# Mutating a minibinder against ribosomal protein uL30

The target is large ribosomal subunit protein uL30 from *Methanosarcina barkeri*.

Target sequence: MYAIVRLRGQVNVRYTIEDTMKMLRLHKVNHCVLVPENPHFKGMVQKVKDYVAFGKIDANTLAEILENRGRLEGDTRLTEEYIRENTAYDSIQAFAEAVVNGETTLKSVPKLKPVFRLHPPRKGHAGIKRTVQQGGELGDHGDGINALLHKMR

Starting binder: GNYFDYGPYSDELEELAGGDRDLDDVVDEMAFAFNDALQDGLITDDMSEEEIMDTVLNHARKKIAKYTPEQARIFRRALRLLTRAYIRSR

All structures and binding outcomes here are computed, not measured.

## Trial 1

Q: Binder Asp36 forms salt bridges with target Lys28 and Arg117. Is Asp36→Thr better than, worse than or tied with the parent, the best design so far?

A: Predicted worse, with no reliable binding pose. Neutral threonine probably cannot replace the charge pairing.

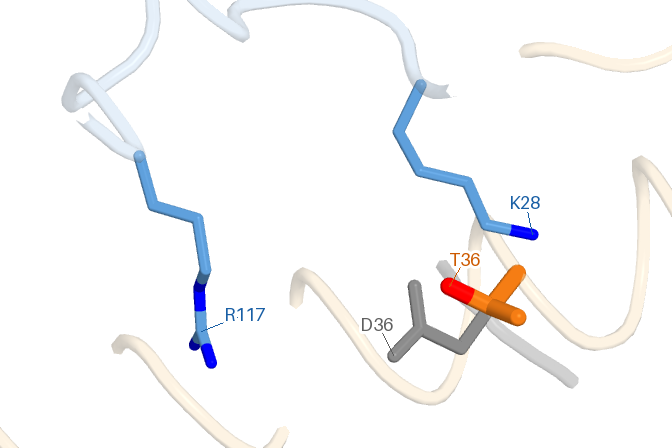
Asp36→Thr near target Lys28 and Arg117, with the old side chain gray, the new orange and target residues blue. Each close-up shows one of several predicted models, with close polar atoms joined by dashes; a bond that most other predictions lack is treated as absent in the text.

## Trial 2

Q: Binder Tyr6 touches target His119 and Pro120, Phe32 touches target Arg117, and Gln39 touches target Gln10 and Lys28. How would Tyr6→Leu, Phe32→Pro and Gln39→Tyr fare?

A: Likely far worse. The pose is uncertain. Proline may disrupt helix 2, though no mutation is isolated.

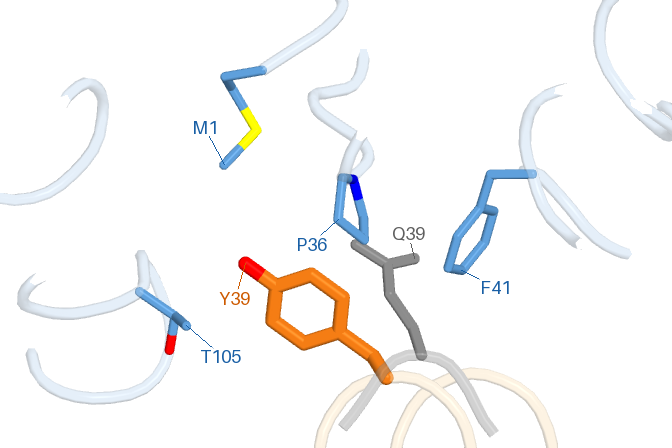
Gln39→Tyr near target Pro36 and Phe41, with the parent overlaid on the new pose.

## Trial 3

Q: Binder Asn2 touches target Val11, Arg21 touches target Arg77, and Asp25 pairs with target Arg71 and Arg77. Do Asn2→Ile, Arg21→Trp and Asp25→Tyr strengthen binding?

A: No, predicted binding is far weaker. No dependable complex emerges, perhaps partly because tyrosine cannot make aspartate's salt bridges.

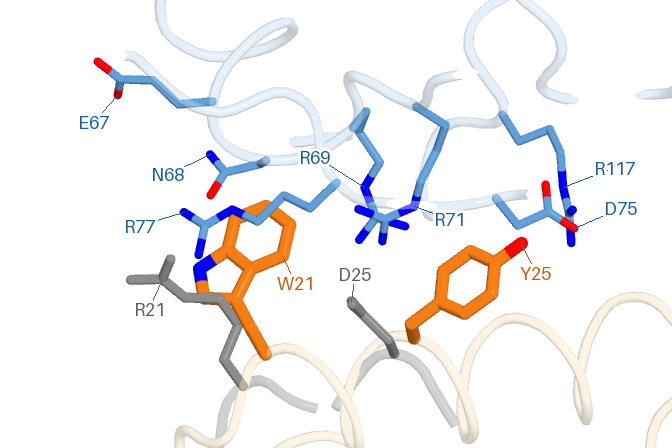
Arg21→Trp and Asp25→Tyr near target Arg71 and Arg77.

## Trial 4

Q: Binder Asp28 pairs with target Arg69, Phe32 touches target Arg117, and Asp36 pairs with target Lys28 and Arg117. Where do Asp28→Glu, Phe32→Tyr and Asp36→Trp leave the design?

A: Far behind the parent in the prediction. Its placement is unreliable; added bulk and a lost charge may both contribute.

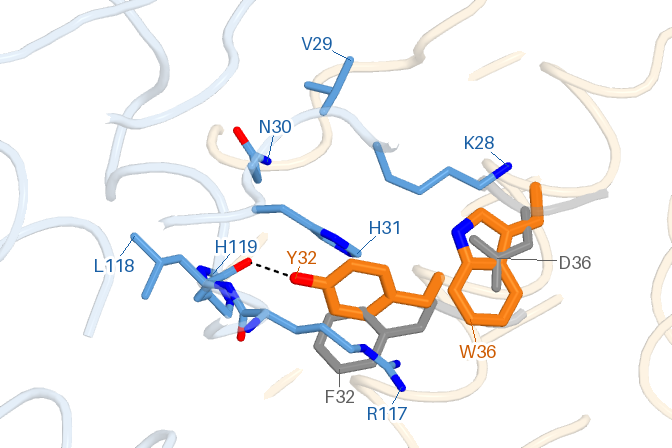
Phe32→Tyr and Asp36→Trp near target Lys28 and Arg117.

## Trial 5

Q: Binder Gln71, in helix 4, has no stable target contact. Is Gln71→Glu better, worse or a tie?

A: A predicted tie, so the parent stays. Glutamate also finds no lasting partner, which probably explains this.

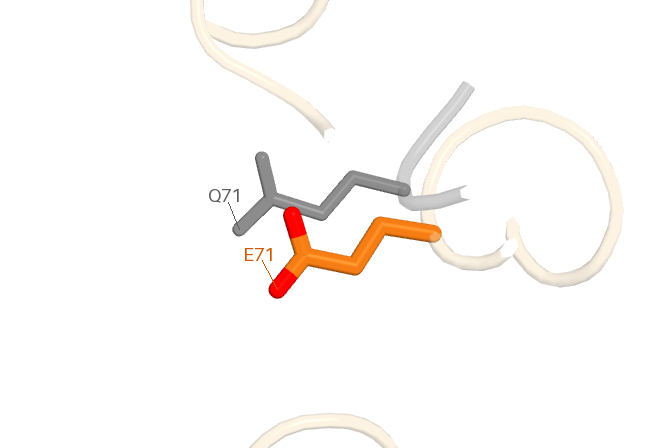
Gln71→Glu, with no target residue nearby.

## Trial 6

Q: Binder Asp24, in helix 2, makes no consistent target contact. How would Asp24→Lys fare?

A: Likely far better, and it becomes the parent. Lys24 sits near target Arg69, a like charge, so its own contacts do not explain the gain. Elsewhere, binder Asp5, Pro8 and Asp11 newly engage target His125, Lys123 and Arg122, respectively.

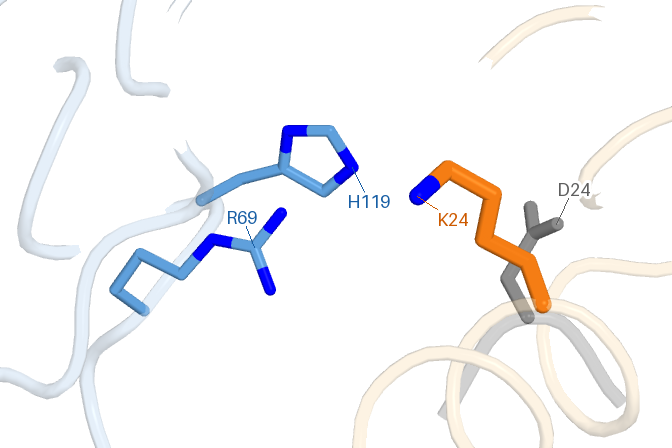
Asp24→Lys near target Arg69 and His119.

## Trial 7

Q: Binder Asn2 touches target Gly9 and Val11, Ser10 touches target Arg122, and Ser89 lacks a target partner. Do Asn2→Glu, Ser10→Met and Ser89→Asn strengthen binding?

A: Yes, predicted binding strengthens, and all three are kept. Glu2 and Asn89 make no lasting contact, while Met10 lies against target His119 and Arg122. Its longer, nonpolar side chain may help, but is not tested alone.

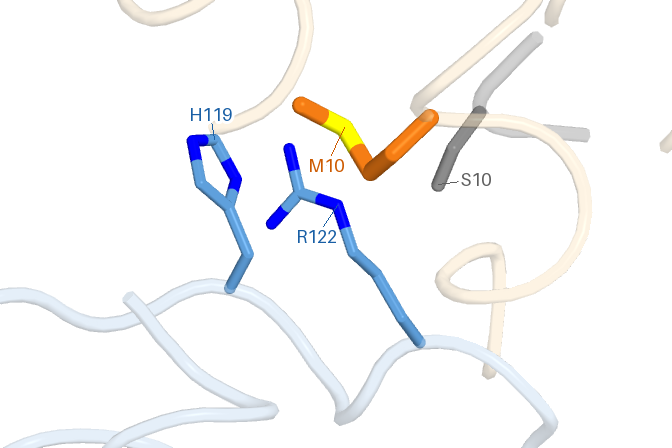
Ser10→Met near target His119 and Arg122.

## Trial 8

Q: Binder Asp5 grazes the target's Pro120–His125 loop, Asn35 grazes target Asn30 and Pro120, and Leu81 lacks a target partner. Where do Asp5→Asn, Asn35→Gln and Leu81→Arg leave the design?

A: Ahead in the prediction, making it the parent. The new residues touch the target lightly at most, leaving the cause unclear, although binder Lys24 gains a hydrogen bond to target Asn68.

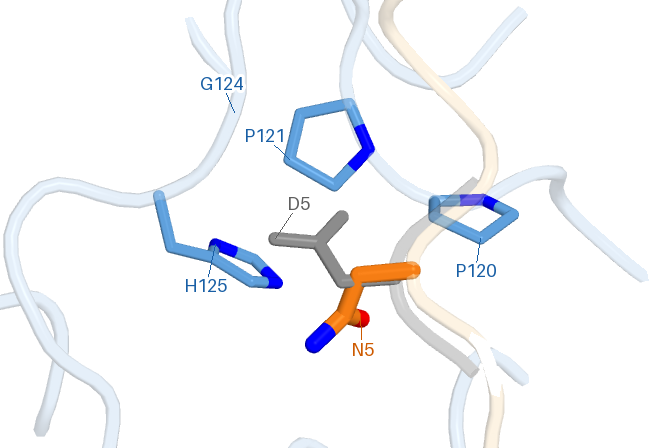
Asp5→Asn near target Pro120 and His125.

## Trial 9

Q: Binder Met10 touches target His119 and Arg122, Asp11 pairs with target Arg122, and Asp28 engages target Arg69 and His119. Are Met10→Trp, Asp11→Glu and Asp28→Asn together better, worse or a tie?

A: A predicted tie; the parent stays. Salt bridges disappear at binder positions 11 and 28, but Trp10 keeps the packing and Asn28 still hydrogen-bonds to target His119, which may suffice.

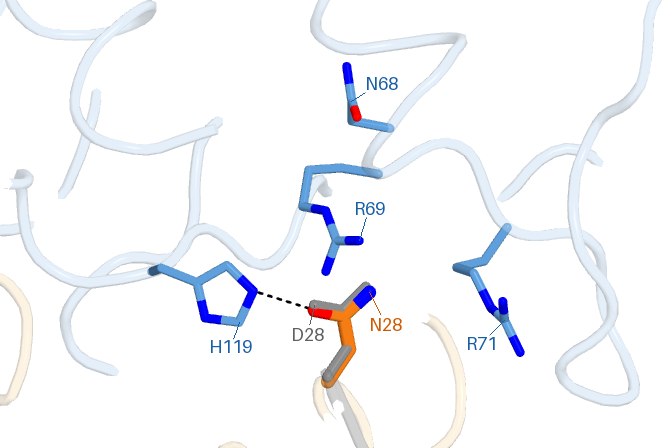
Asp28→Asn near target Arg69 and His119.

## Trial 10

Q: Binder Tyr3 touches target Val29 and hydrogen-bonds to target Asn30, Pro8 touches target Lys123, and Lys24 hydrogen-bonds to target Asn68. How would Tyr3→Leu, Pro8→His and Lys24→Tyr fare?

A: Likely far worse. Leu3 and His8 still touch the target, but Tyr24 disengages. Losing those hydrogen bonds may contribute.

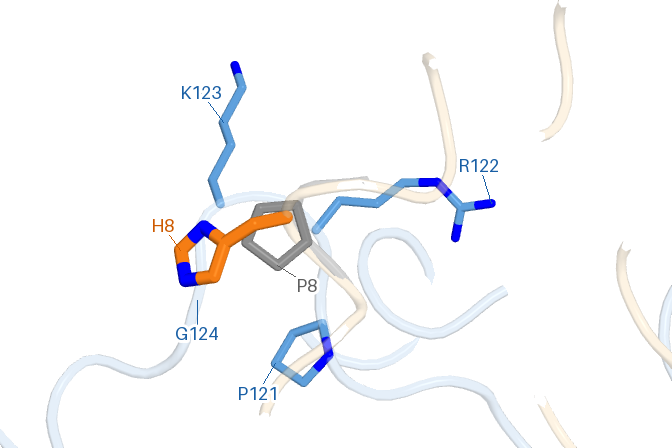
Pro8→His near target Lys123 and Gly124.

## Trial 11

Q: Binder Gly7 and Gln35 brush the target around Pro120, and binder Met10 rests on target His119 and Arg122. Do Gly7→Thr, Met10→Asp and Gln35→Ser strengthen binding?

A: No, modelled binding is far weaker. The binder shifts: Thr7 and Ser35 meet target Gly124 and Pro120, respectively, while Asp10 loses contact. Short, charged aspartate may replace methionine's packing poorly.

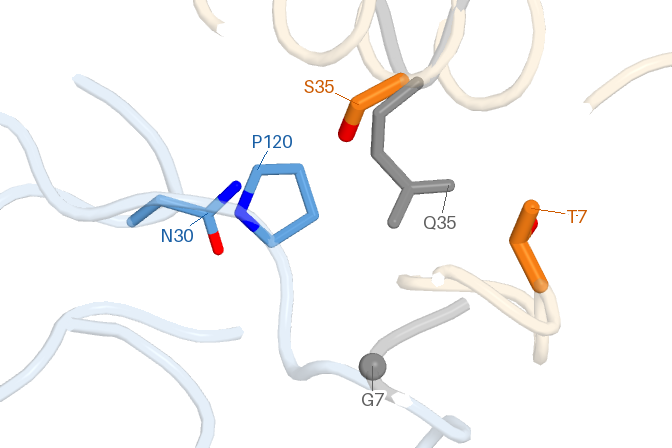
Gly7→Thr and Gln35→Ser with target Asn30 and Pro120, the parent overlaid on the new pose.

## Trial 12

Q: Binder Asn5 grazes target Pro120 and His125, Asp22 pairs with target Arg77, and Ile43 lacks a target partner. Where do Asn5→Asp, Asp22→Ala and Ile43→Leu leave the design?

A: Predicted level with the parent, which stays. Asp5 touches only lightly and Ala22 loses the salt bridge, suggesting that this pairing is dispensable.

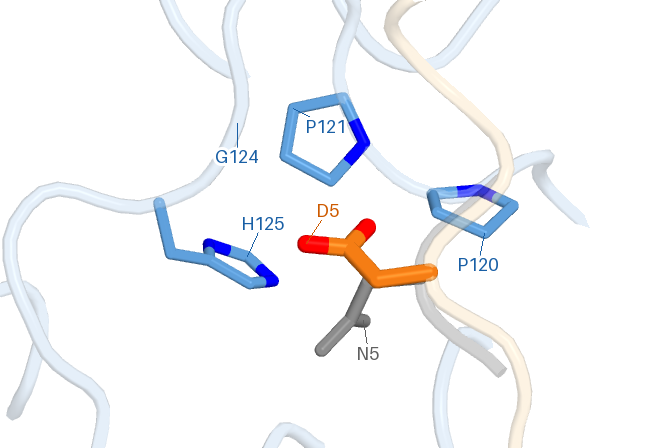
Asn5→Asp near target Pro120 and His125.

## Trial 13

Q: Binder Asn5 skims target Pro120 and His125, Met10 touches target His119 and Arg122, and Arg21 touches target Arg77. Are Asn5→Met, Met10→Thr and Arg21→Val together better, worse or a tie?

A: Predicted far worse, without a trustworthy pose. Threonine and valine are shorter and less suited to helices, so either could undermine packing.

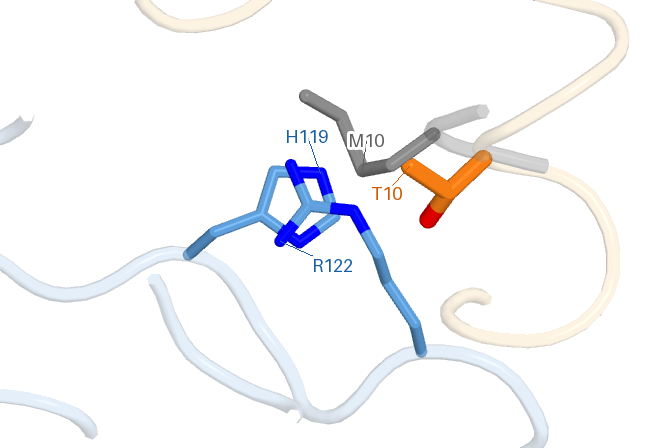
Met10→Thr near target His119 and Arg122.

## Trial 14

Q: Binder Tyr3 and Tyr6 hydrogen-bond to target Asn30 and His119, respectively, and binder Arg21 touches target Arg77. How would Tyr3→Glu, Tyr6→Phe and Arg21→Asp fare?

A: Likely far worse. In a shifted pose, Glu3 meets target Lys129, Phe6 retains only target Pro120, and Asp21 merely grazes target Arg77 despite their opposite charges. The lost tyrosine hydrogen bonds may have helped orient the binder.

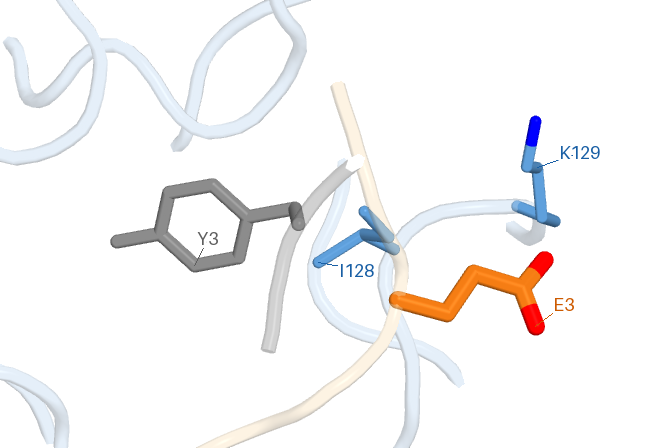
Tyr3→Glu near target Ile128 and Lys129, with the parent overlaid on the new pose.

## Trial 15

Q: Binder Asp28 forms a salt bridge with target Arg69 and a hydrogen bond with target His119. Does Asp28→Trp strengthen binding?

A: No, predicted binding is far weaker. Trp28 lies against target Arg69, Leu118, His119 and Arg153 but makes neither polar interaction. With asparagine tolerated in trial 9, this suggests that compact size and hydrogen bonding matter more here than charge.

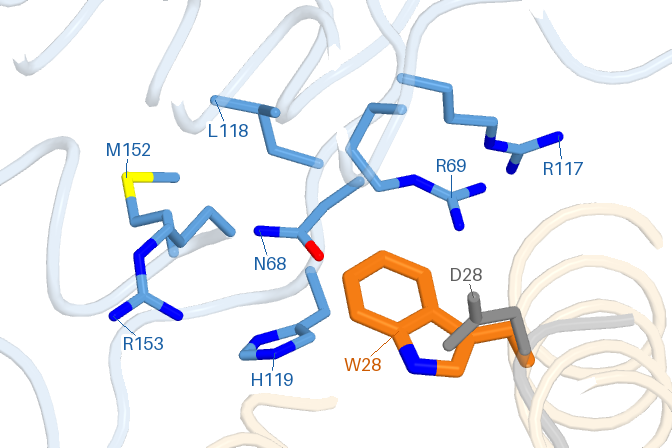
Asp28→Trp near target Arg69, Leu118, His119 and Arg153.

## What this target wants

The best design comes from trial 8, carries the mutations of trials 6–8, and is predicted to bind far better than the start.

Final binder: GEYFNYGPYMDELEELAGGDRDLKDVVDEMAFAFQDALQDGLITDDMSEEEIMDTVLNHARKKIAKYTPEQARIFRRALRRLTRAYIRNR

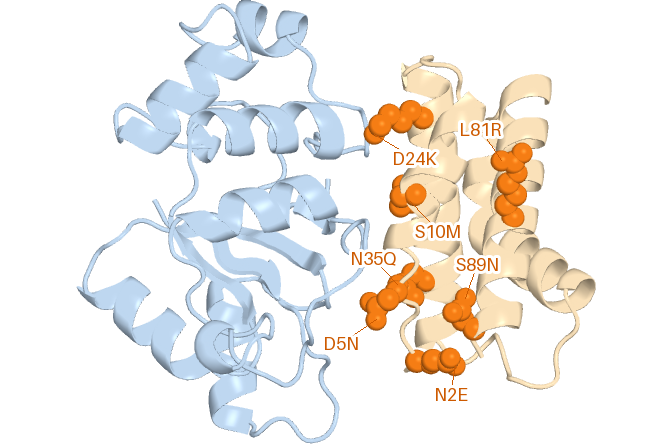
The final complex, with the target pale blue, the binder pale orange and mutated side chains as orange spheres.

The predictions favor a helix 2 that offers acids to basic target residues: Asp25 for target Arg71 and Arg77, and Asp36 for target Arg117. Between them, they favor a compact hydrogen-bonding residue at 28 and Phe32 packed against target Arg69 and Arg117–His119. Acid is not preferred everywhere, since lysine far outperforms aspartate at binder position 24.

Near the binder's N-terminus, they favor tyrosines at 3 and 6, hydrogen-bonded to target Asn30 and His119, and a large nonpolar residue at 10 against target His119 and Arg122. These preferences, like those at 25 and 32, rest on combined mutations and are less certain.

The predictions argue against tryptophan at 28 and threonine at 36 and, more tentatively, against short polar residues at 10, replacing Arg21, or putting proline in helix 2.